Client: The target chain ends with two neighboring phenylalanines before its last two residues, and the second of them is the center of this site: three separate parts of our nanobody meet it. The target is a transcription regulator BetR N-terminal domain-containing protein from Lactobacillaceae, possibly one domain of a longer chain.

Target sequence: MAEKLFVLSGYLKSHDIKQQEVADVLNKTLTTANRKIRGKIPFTVKEIQLLHDQLDVPILIFFES

Starting nanobody: QVKLEESGGGSVQTGGSLRLTCAASGRTFSLAAMGWFRQAPGKEREFVSGIFLEGGLPGYADSVKGRFTISRDNAKNTVDLQMNSLKPEDTAIYYCAAAKEIKAGGGPDGYDYWGQGTQVTVSS

Computed backbone of the complex, before any changes:
């Protein structure tokens, strides 16, 4: 049940969270959200807080592999 | 460019406490996160605890949650790990790590700087 997926993309897929949902929460384009999810560009702390607060994304994902 | 130095390791009995300190020097203004990993003999390096340097938001591995507390001192460029209720399973070399950016999916590879490690030994 919990937290075996420490890669963000895997977490989102296993919890049926679409990348468009991430884009909406972060107020970014789908392209930008995709790049952040794939590890191509960084997150700000505020963005991480939004994902945690609104989509239940564990903070731990952003600290480890 | 950034140098990390751990201190505070040692030997204690089960139930004891230790406080680790990681001191960062060099171009520390570029850092976004700092944290601790550990590696026991014959095991992979595993995440222990981390902290975002903006806002001070901490994270903990499930195995240490409730027993370990991470904190930072902006003035000293240090990050401390207070380890309470230590168990033999906590025996490992503890490494400080720091990252310039917070990116998804990096794992240990997402950390740009590493200390040399400090031994923590918890005896029965």
């Amino acid at each position: 049940m919990a937290e075996k997926l420490f890669v963000l993309s895997g977490y989102l897929k296993s919890h049926d969270i679409k990348q468009q949902e991430v884009a909406d929460v972060l107020n970014k384009t789908l392209t930008t959200a995709n790049r952040k999810i794939r590890g191509k560009i960084p997150f700000t702390v505020k963005e991480i807080q939004l994902l945690h607060d609104q989509l239940d994304v564990p903070i731990l994902i952003f600290f480890e592999s | 460019q950034v140098k990390l130095e751990e201190s505070g390791g040692g030997s204690v009995q089960t139930g004891g406490s230790l406080r680790l300190t990681c001191a960062a020097s060099g171009r520390t203004f570029s850092l976004a996160a700092m944290g601790w990993f550990r590696q026991a003999p014959g095991k992979e390096r595993e995440f222990v605890s981390g902290i975002f340097l903006e806002g001070g938001l901490p994270g903990y591995a499930d195995s240490v949650k409730g027993r370990f507390t991470i904190s930072r001192d902006n003035a000293k460029n240090t990050v401390d790990l207070q380890m309470n209720s230590l168990k033999p399973e906590d025996t490992a070399i503890y490494y400080c790590a720091a990252a310039k950016e917070i990116k998804a999916g990096g794992g240990p590879d997402g950390y740009d700087y590493w200390g040399q490690g400090t031994q923590v030994t918890v005896s029965s």

How does the nanobody hold that phenylalanine, F63?

Consultant: With F47 from the framework, F52 from CDR2 and Y111 from CDR3, whose side chain also hydrogen-bonds to the backbone of F63. Around it, F52 reaches target V45, I48 and I59, and F47 reaches L60 and E64. Elsewhere in CDR3, I102 pairs backbone to backbone with target F43 and lies against I48 and F62, K103 covers I41 and P42, E101 meets P42, and A104 sits on L8. In CDR2, E54 contacts V45 and L57 contacts I59. Numbering simply counts along each chain, so it is not a standard antibody scheme. Structures and effects alike are computed, and no experiment has confirmed them.

Client: Take the starting design as the template. What does G107S do, in CDR3?

Consultant: The mutant is a poorer predicted binder, so the template keeps G107. G107 only grazes target E64 and S65, and S107 has no lasting contact. A104 gains a backbone hydrogen bond with G39 and packing on F43, yet these gains do not rescue the mutant. Perhaps the loop needs glycine's small size here.

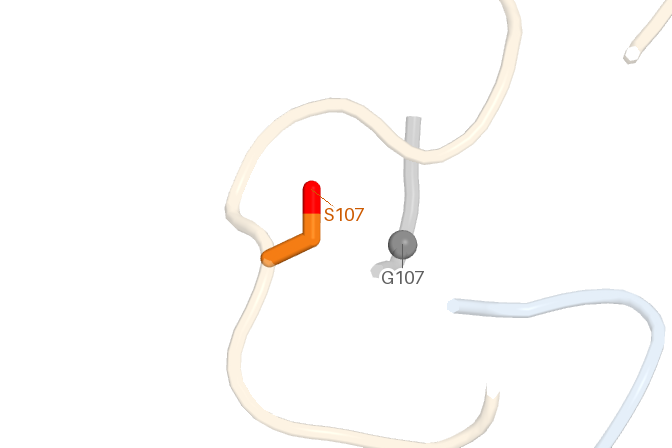
G107S, with the earlier binder laid onto the new pose: old residue gray, new one orange, target blue, and no target residue close enough to be drawn. Only one of the repeated predictions is pictured each time, with dashes for its possible hydrogen bonds; a bond that most other predictions lack is treated as absent in the text.

Client: And E54V, in CDR2?

Consultant: This one is also a poorer predicted binder, and E54 stays. E54 packs against target V45, whereas V54 makes only slight contact with it. Valine is nonpolar like V45, but it is shorter than glutamate, which may be why it covers less of that residue.

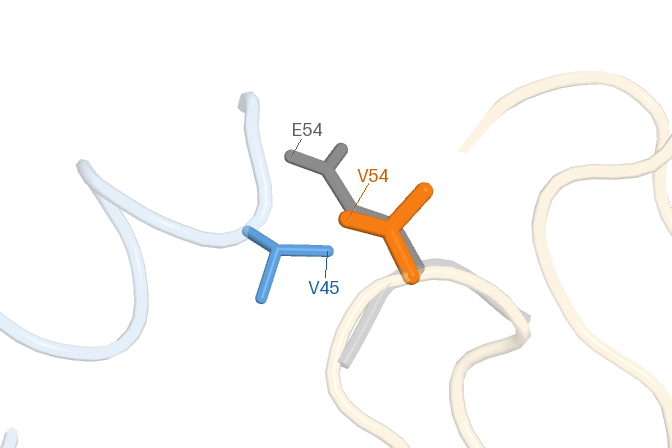
E54V beside target V45.

Client: What about a double mutant in CDR3, I102T with A104L?

Consultant: It is a much poorer predicted binder, and the template is unchanged. I102 lies on target I48 and F62 while its backbone pairs with F43, and A104 sits on L8. The mutant's predicted complex is too uncertain to show what replaces those contacts. Threonine is more polar than isoleucine, which may suit this greasy surface less, but the two mutations came together and the blame cannot be divided.

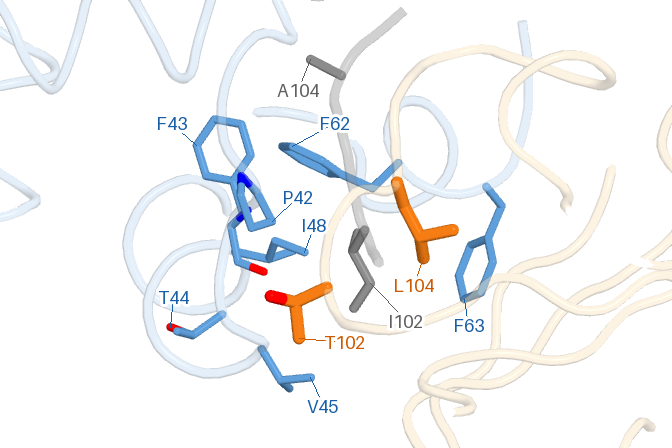
I102T and A104L laid onto the template's pose, near target F43, I48, F62 and F63.

Client: Back to position 107, now with G107L?

Consultant: A poorer predicted binder again, so G107 remains. The glycine's light touch on target E64 and S65 disappears, and L107 settles on nothing in its place. Serine and leucine differ greatly in polarity, so the shared problem may be having a side chain here at all.

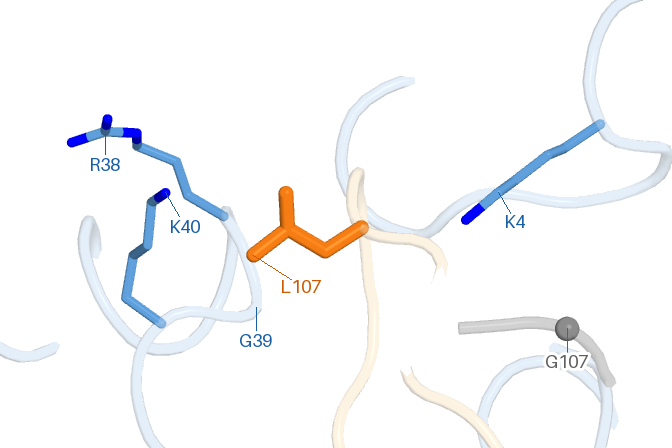
G107L, with the earlier binder laid onto the new pose, near target K4, R38, G39 and K40.

Client: A104F puts a large ring in CDR3. How does it fare?

Consultant: It is a far poorer predicted binder, and A104 is kept. The alanine rests on target L8. With F104 the prediction no longer settles on a trustworthy arrangement, so no new contacts can be read. Phenylalanine is much bulkier than alanine, and the likeliest reading is that it does not fit.

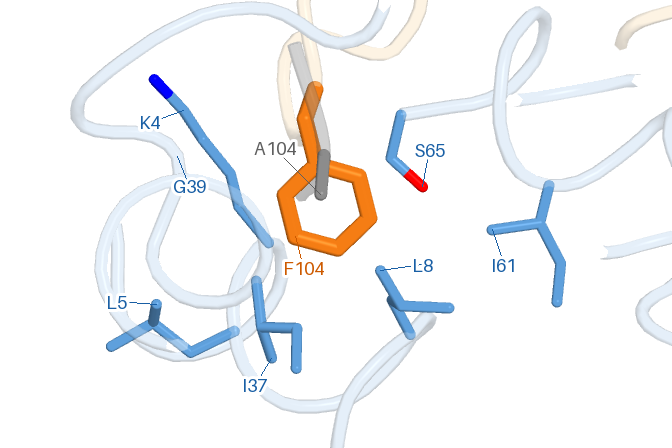
A104F near target L8, I37, G39 and I61.

Client: Next is F52I, in CDR2.

Consultant: That mutant is a much poorer predicted binder, and the template holds on to F52. I52 still packs on target V45, I48 and F63 but loses I59. Isoleucine is nonpolar too, so the likely shortfall is size: it is smaller than phenylalanine and covers less of the patch.

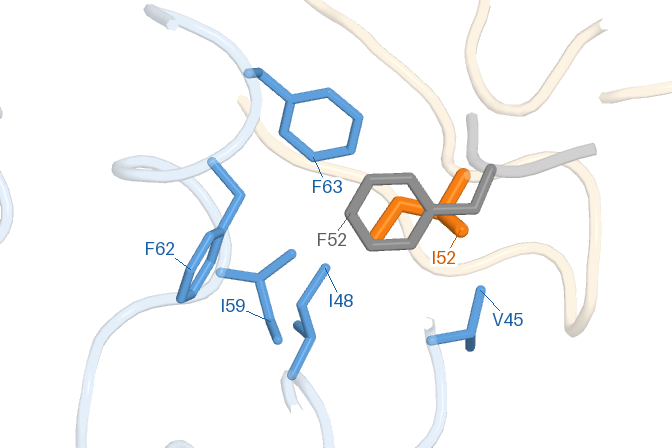
F52I near target V45, I48, I59, F62 and F63.

Client: And F52S, combined with G50E, also in CDR2?

Consultant: Much poorer as a predicted binder, with neither mutation adopted. G50 lightly touches target F63, and F52 packs on V45, I48, I59 and F63. No dependable contacts can be described for the mutant. Serine is small and polar, and glutamate brings charge toward a nonpolar patch. Either could hurt, and this pair does not say which matters more.

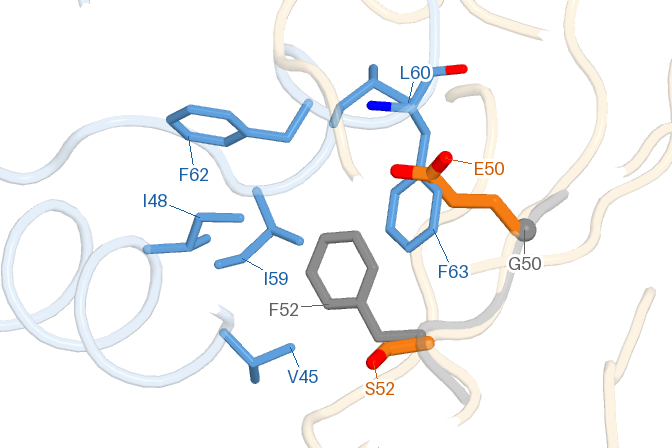
G50E and F52S laid onto the template's pose, near target V45, I48, I59 and F63.

Client: What if G107I and Y111L go into CDR3 together?

Consultant: The result is a far poorer predicted binder, and the template stays as it is. Y111 packs on target F63 and hydrogen-bonds to its backbone, while G107 merely brushes E64 and S65. The mutant's interface is not predicted clearly enough to trace. Leucine lacks the aromatic ring that faces F63, a plausible loss, though G107I may share the blame.

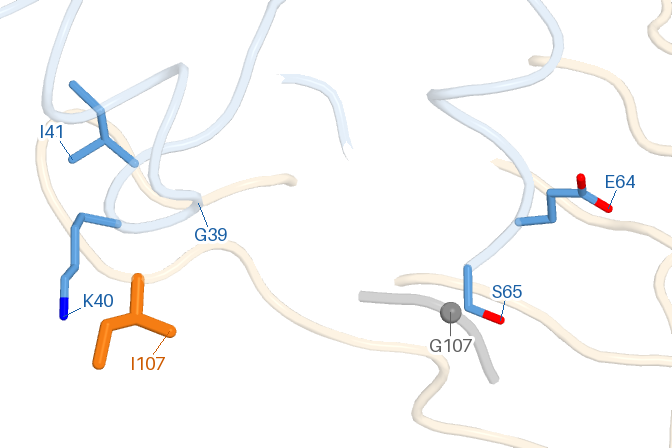
G107I and Y111L laid onto the template's pose, near target G39, K40, I41, E64 and S65.

Client: Then K103Y with G106A, again in CDR3?

Consultant: This mutant is a better predicted binder, and both mutations enter the template. K103 packs on target I41 and P42; Y103 keeps both and adds K40. A106 touches S65 only lightly, as G106 did, while A104 gains packing on F43. Replacing lysine removes a positive charge close to K40, which may help, but the pair alone does not show how much each mutation contributes.

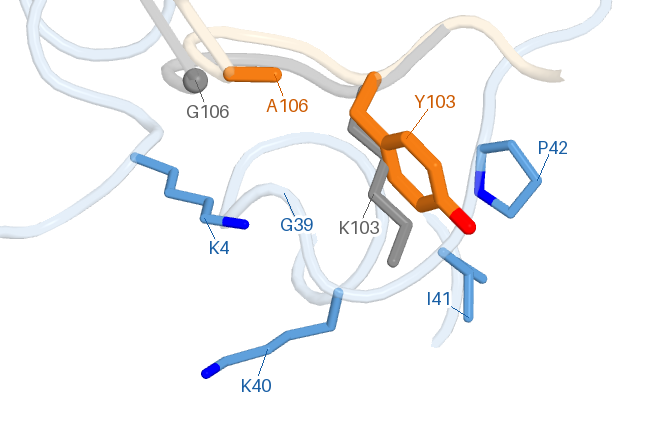
K103Y and G106A near target G39, K40, I41 and P42.

Client: On that new template, what does F52L do?

Consultant: It is a poorer predicted binder, so F52 stays. L52 keeps target V45, I48 and F63 but gives up I59, just as I52 did. Several contacts appear elsewhere: A33 in CDR1 packs on F63, the backbone of E54 hydrogen-bonds to Q49, and G105 pairs backbone to backbone with S65. A104, however, loses F43. The gains do not make up for the change, perhaps because leucine is smaller than phenylalanine.

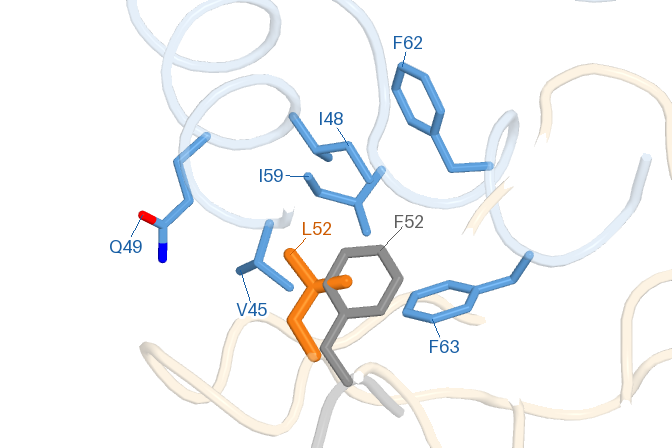
F52L near target V45, I48, I59, F62 and F63.

Client: And D109S, late in CDR3?

Consultant: The mutant is about as good a predicted binder as the template, which keeps D109. The aspartate has no lasting contact with the target, and S109 only skims S65. With so little touching before or after, a near-neutral effect is unsurprising.

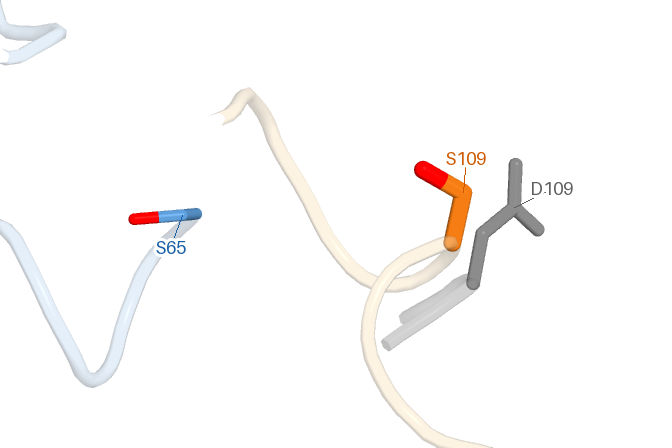
D109S near target S65.

Client: G50D, then, on its own?

Consultant: It is a much poorer predicted binder, and G50 is retained. The glycine sits lightly by target F63, but D50 leaves the predicted complex without a reliable arrangement. Aspartate adds both bulk and negative charge beside a nonpolar ring, and either might be the cause. Here, at least, a single mutation at position 50 is enough for a large loss.

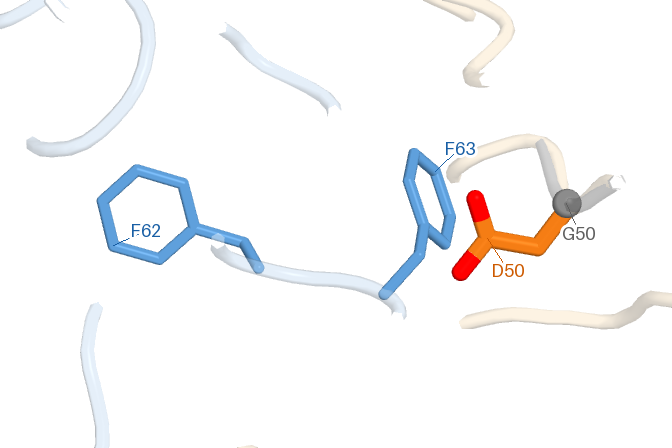
G50D laid onto the template's pose, near target F62 and F63.

Client: Would G50L with I51R behave differently?

Consultant: No, it is also a far poorer predicted binder, and neither mutation is carried forward. G50 and I51 both touch target F63 only slightly, and the mutant gives no clear picture of what L50 and R51 do. Leucine is uncharged, so bulk alone may be a problem at position 50, but arginine puts a charge next door and the two effects cannot be separated.

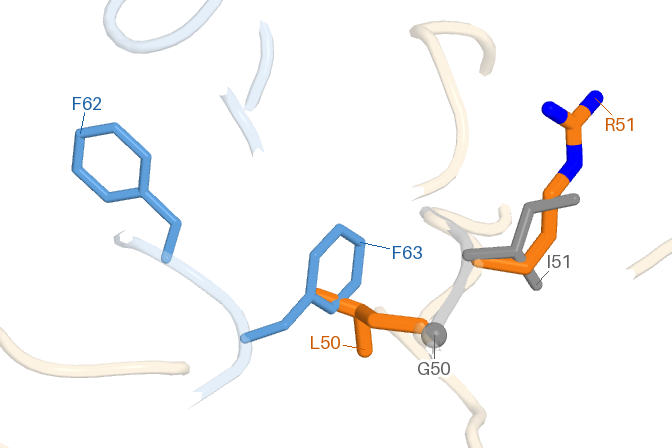
G50L and I51R laid onto the template's pose, near target F62 and F63.

Client: What does Y111F do, with the hydroxyl gone but the ring kept?

Consultant: The mutant is a better predicted binder, and F111 joins the template. In the previous template Y111 hydrogen-bonds to the backbone of target F63. F111 gives that up and packs on F63 instead. A33 also comes to rest on F63, and L57 on Q49. A fully nonpolar ring probably suits the phenylalanine better, and since this is a single mutation, the predicted gain belongs to it.

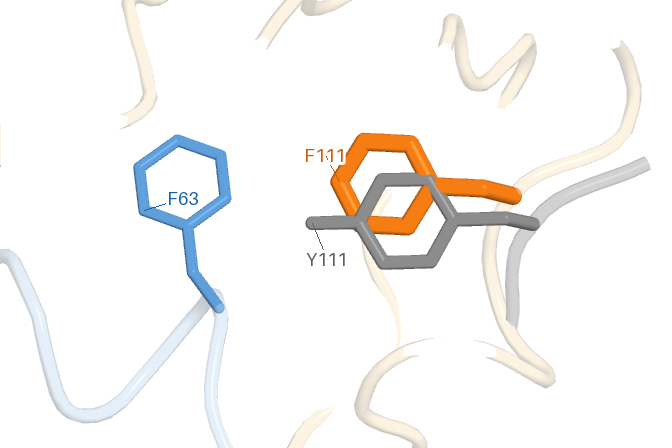
Y111F beside target F63.

Client: And Y103K with F111Y, which returns both positions to their original residues?

Consultant: That is a much poorer predicted binder, and the template keeps Y103 and F111. K103 holds target I41 and P42 but loses K40, while Y111 exchanges packing on F63 for the hydrogen bond to its backbone. I102 gains F62, but A33 loses F63, L57 loses Q49 and A104 loses F43. The drop fits a preference for F111, already seen alone. Lysine near K40 may add to it through like charges, though position 103 is not isolated.

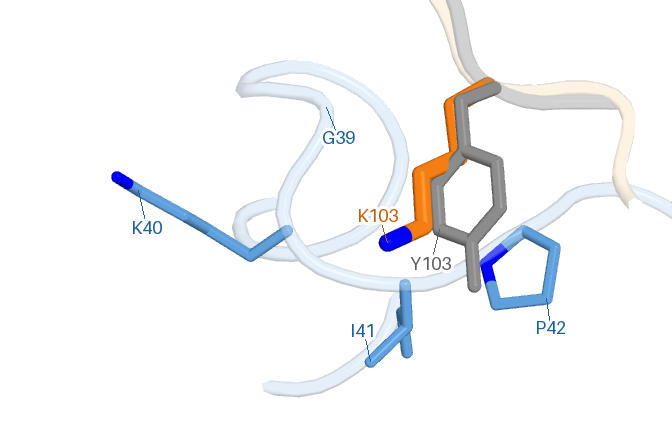
Y103K, from the mutant that also carries F111Y, near target G39, K40, I41 and P42.

Client: How about A106G by itself?

Consultant: It is a far poorer predicted binder, so A106 stays. Position 106 grazes target E64 and S65 with either residue. Elsewhere, A104 loses F43 and I102 gains F62, a modest exchange that hardly accounts for so large an effect. Glycine is more flexible than alanine, so a looser loop is one possible explanation.

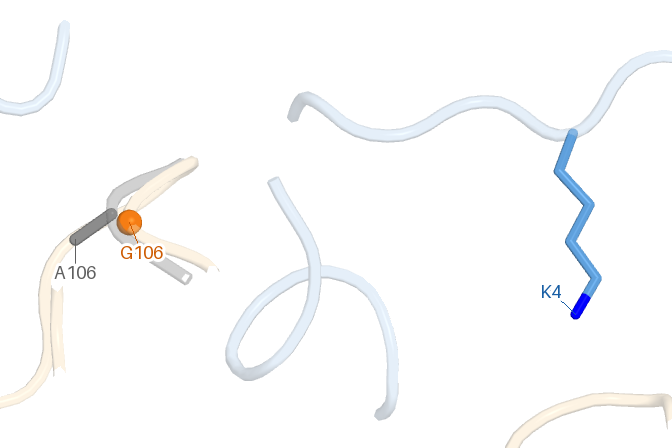
A106G near target K4.

Client: And L57V in CDR2 with G107D in CDR3?

Consultant: Again a much poorer predicted binder, and the template does not change. L57 packs on target Q49, and G107 lightly meets F63, E64 and S65. Neither V57 nor D107 can be placed with confidence. Aspartate would bring a negative charge near E64, which is also negative, but valine's shorter side chain could matter too.

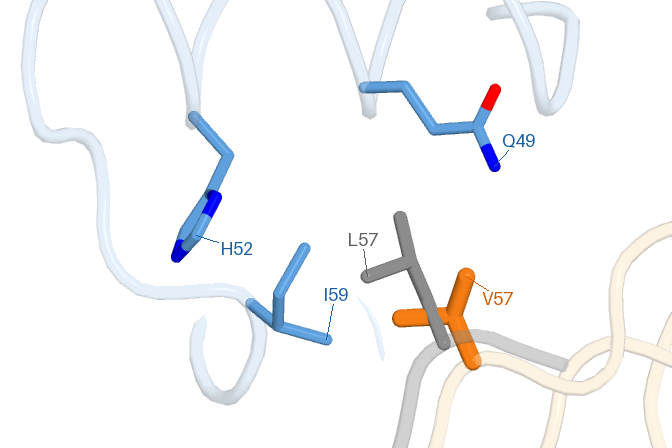
L57V, from the mutant that also carries G107D, near target Q49, H52 and I59.

Client: Which design comes out best overall, then?

Consultant: The template carrying K103Y, G106A and Y111F, a much better predicted binder than the starting design, with a confidently predicted interface.

Best design: QVKLEESGGGSVQTGGSLRLTCAASGRTFSLAAMGWFRQAPGKEREFVSGIFLEGGLPGYADSVKGRFTISRDNAKNTVDLQMNSLKPEDTAIYYCAAAKEIYAGAGPDGFDYWGQGTQVTVSS

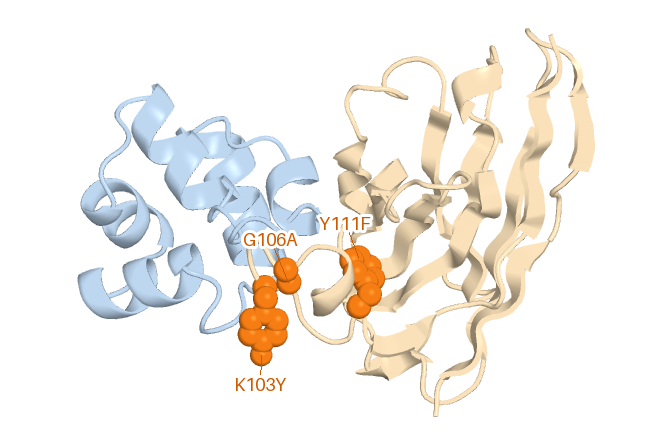
The whole final complex, with the target pale blue, the binder pale orange, and the side chains changed from the start shown as orange spheres.

Client: So what does this target want from a binder?

Consultant: The predictions favor aromatic, nonpolar side chains around F63. F52 is the clearest case: isoleucine and leucine each do worse alone, and both lose I59. At 111, phenylalanine is favored over tyrosine. F47 also covers F63, along with L60 and E64, but it is never varied.

Around I41 and P42, tyrosine at 103 looks preferable to lysine and also reaches K40, though it only ever changes alongside another mutation. I102 supplies a backbone pairing with F43 and a nonpolar side chain for I48; its replacement by threonine is tested only together with A104L.

Small residues matter just as much. The predictions favor glycine at 50 and 107, and alanine at 104 and 106. Avoid aspartate at 50, phenylalanine at 104, serine or leucine at 107, and glycine at 106, since each is unfavorable by itself. Glutamate is favored over valine at 54, while 109 seems to accept serine in place of aspartate. In short, the predictions favor broad rings over the greasy patch, compact residues where the loops pass close by, and no added bulk or charge beside F63 at position 50.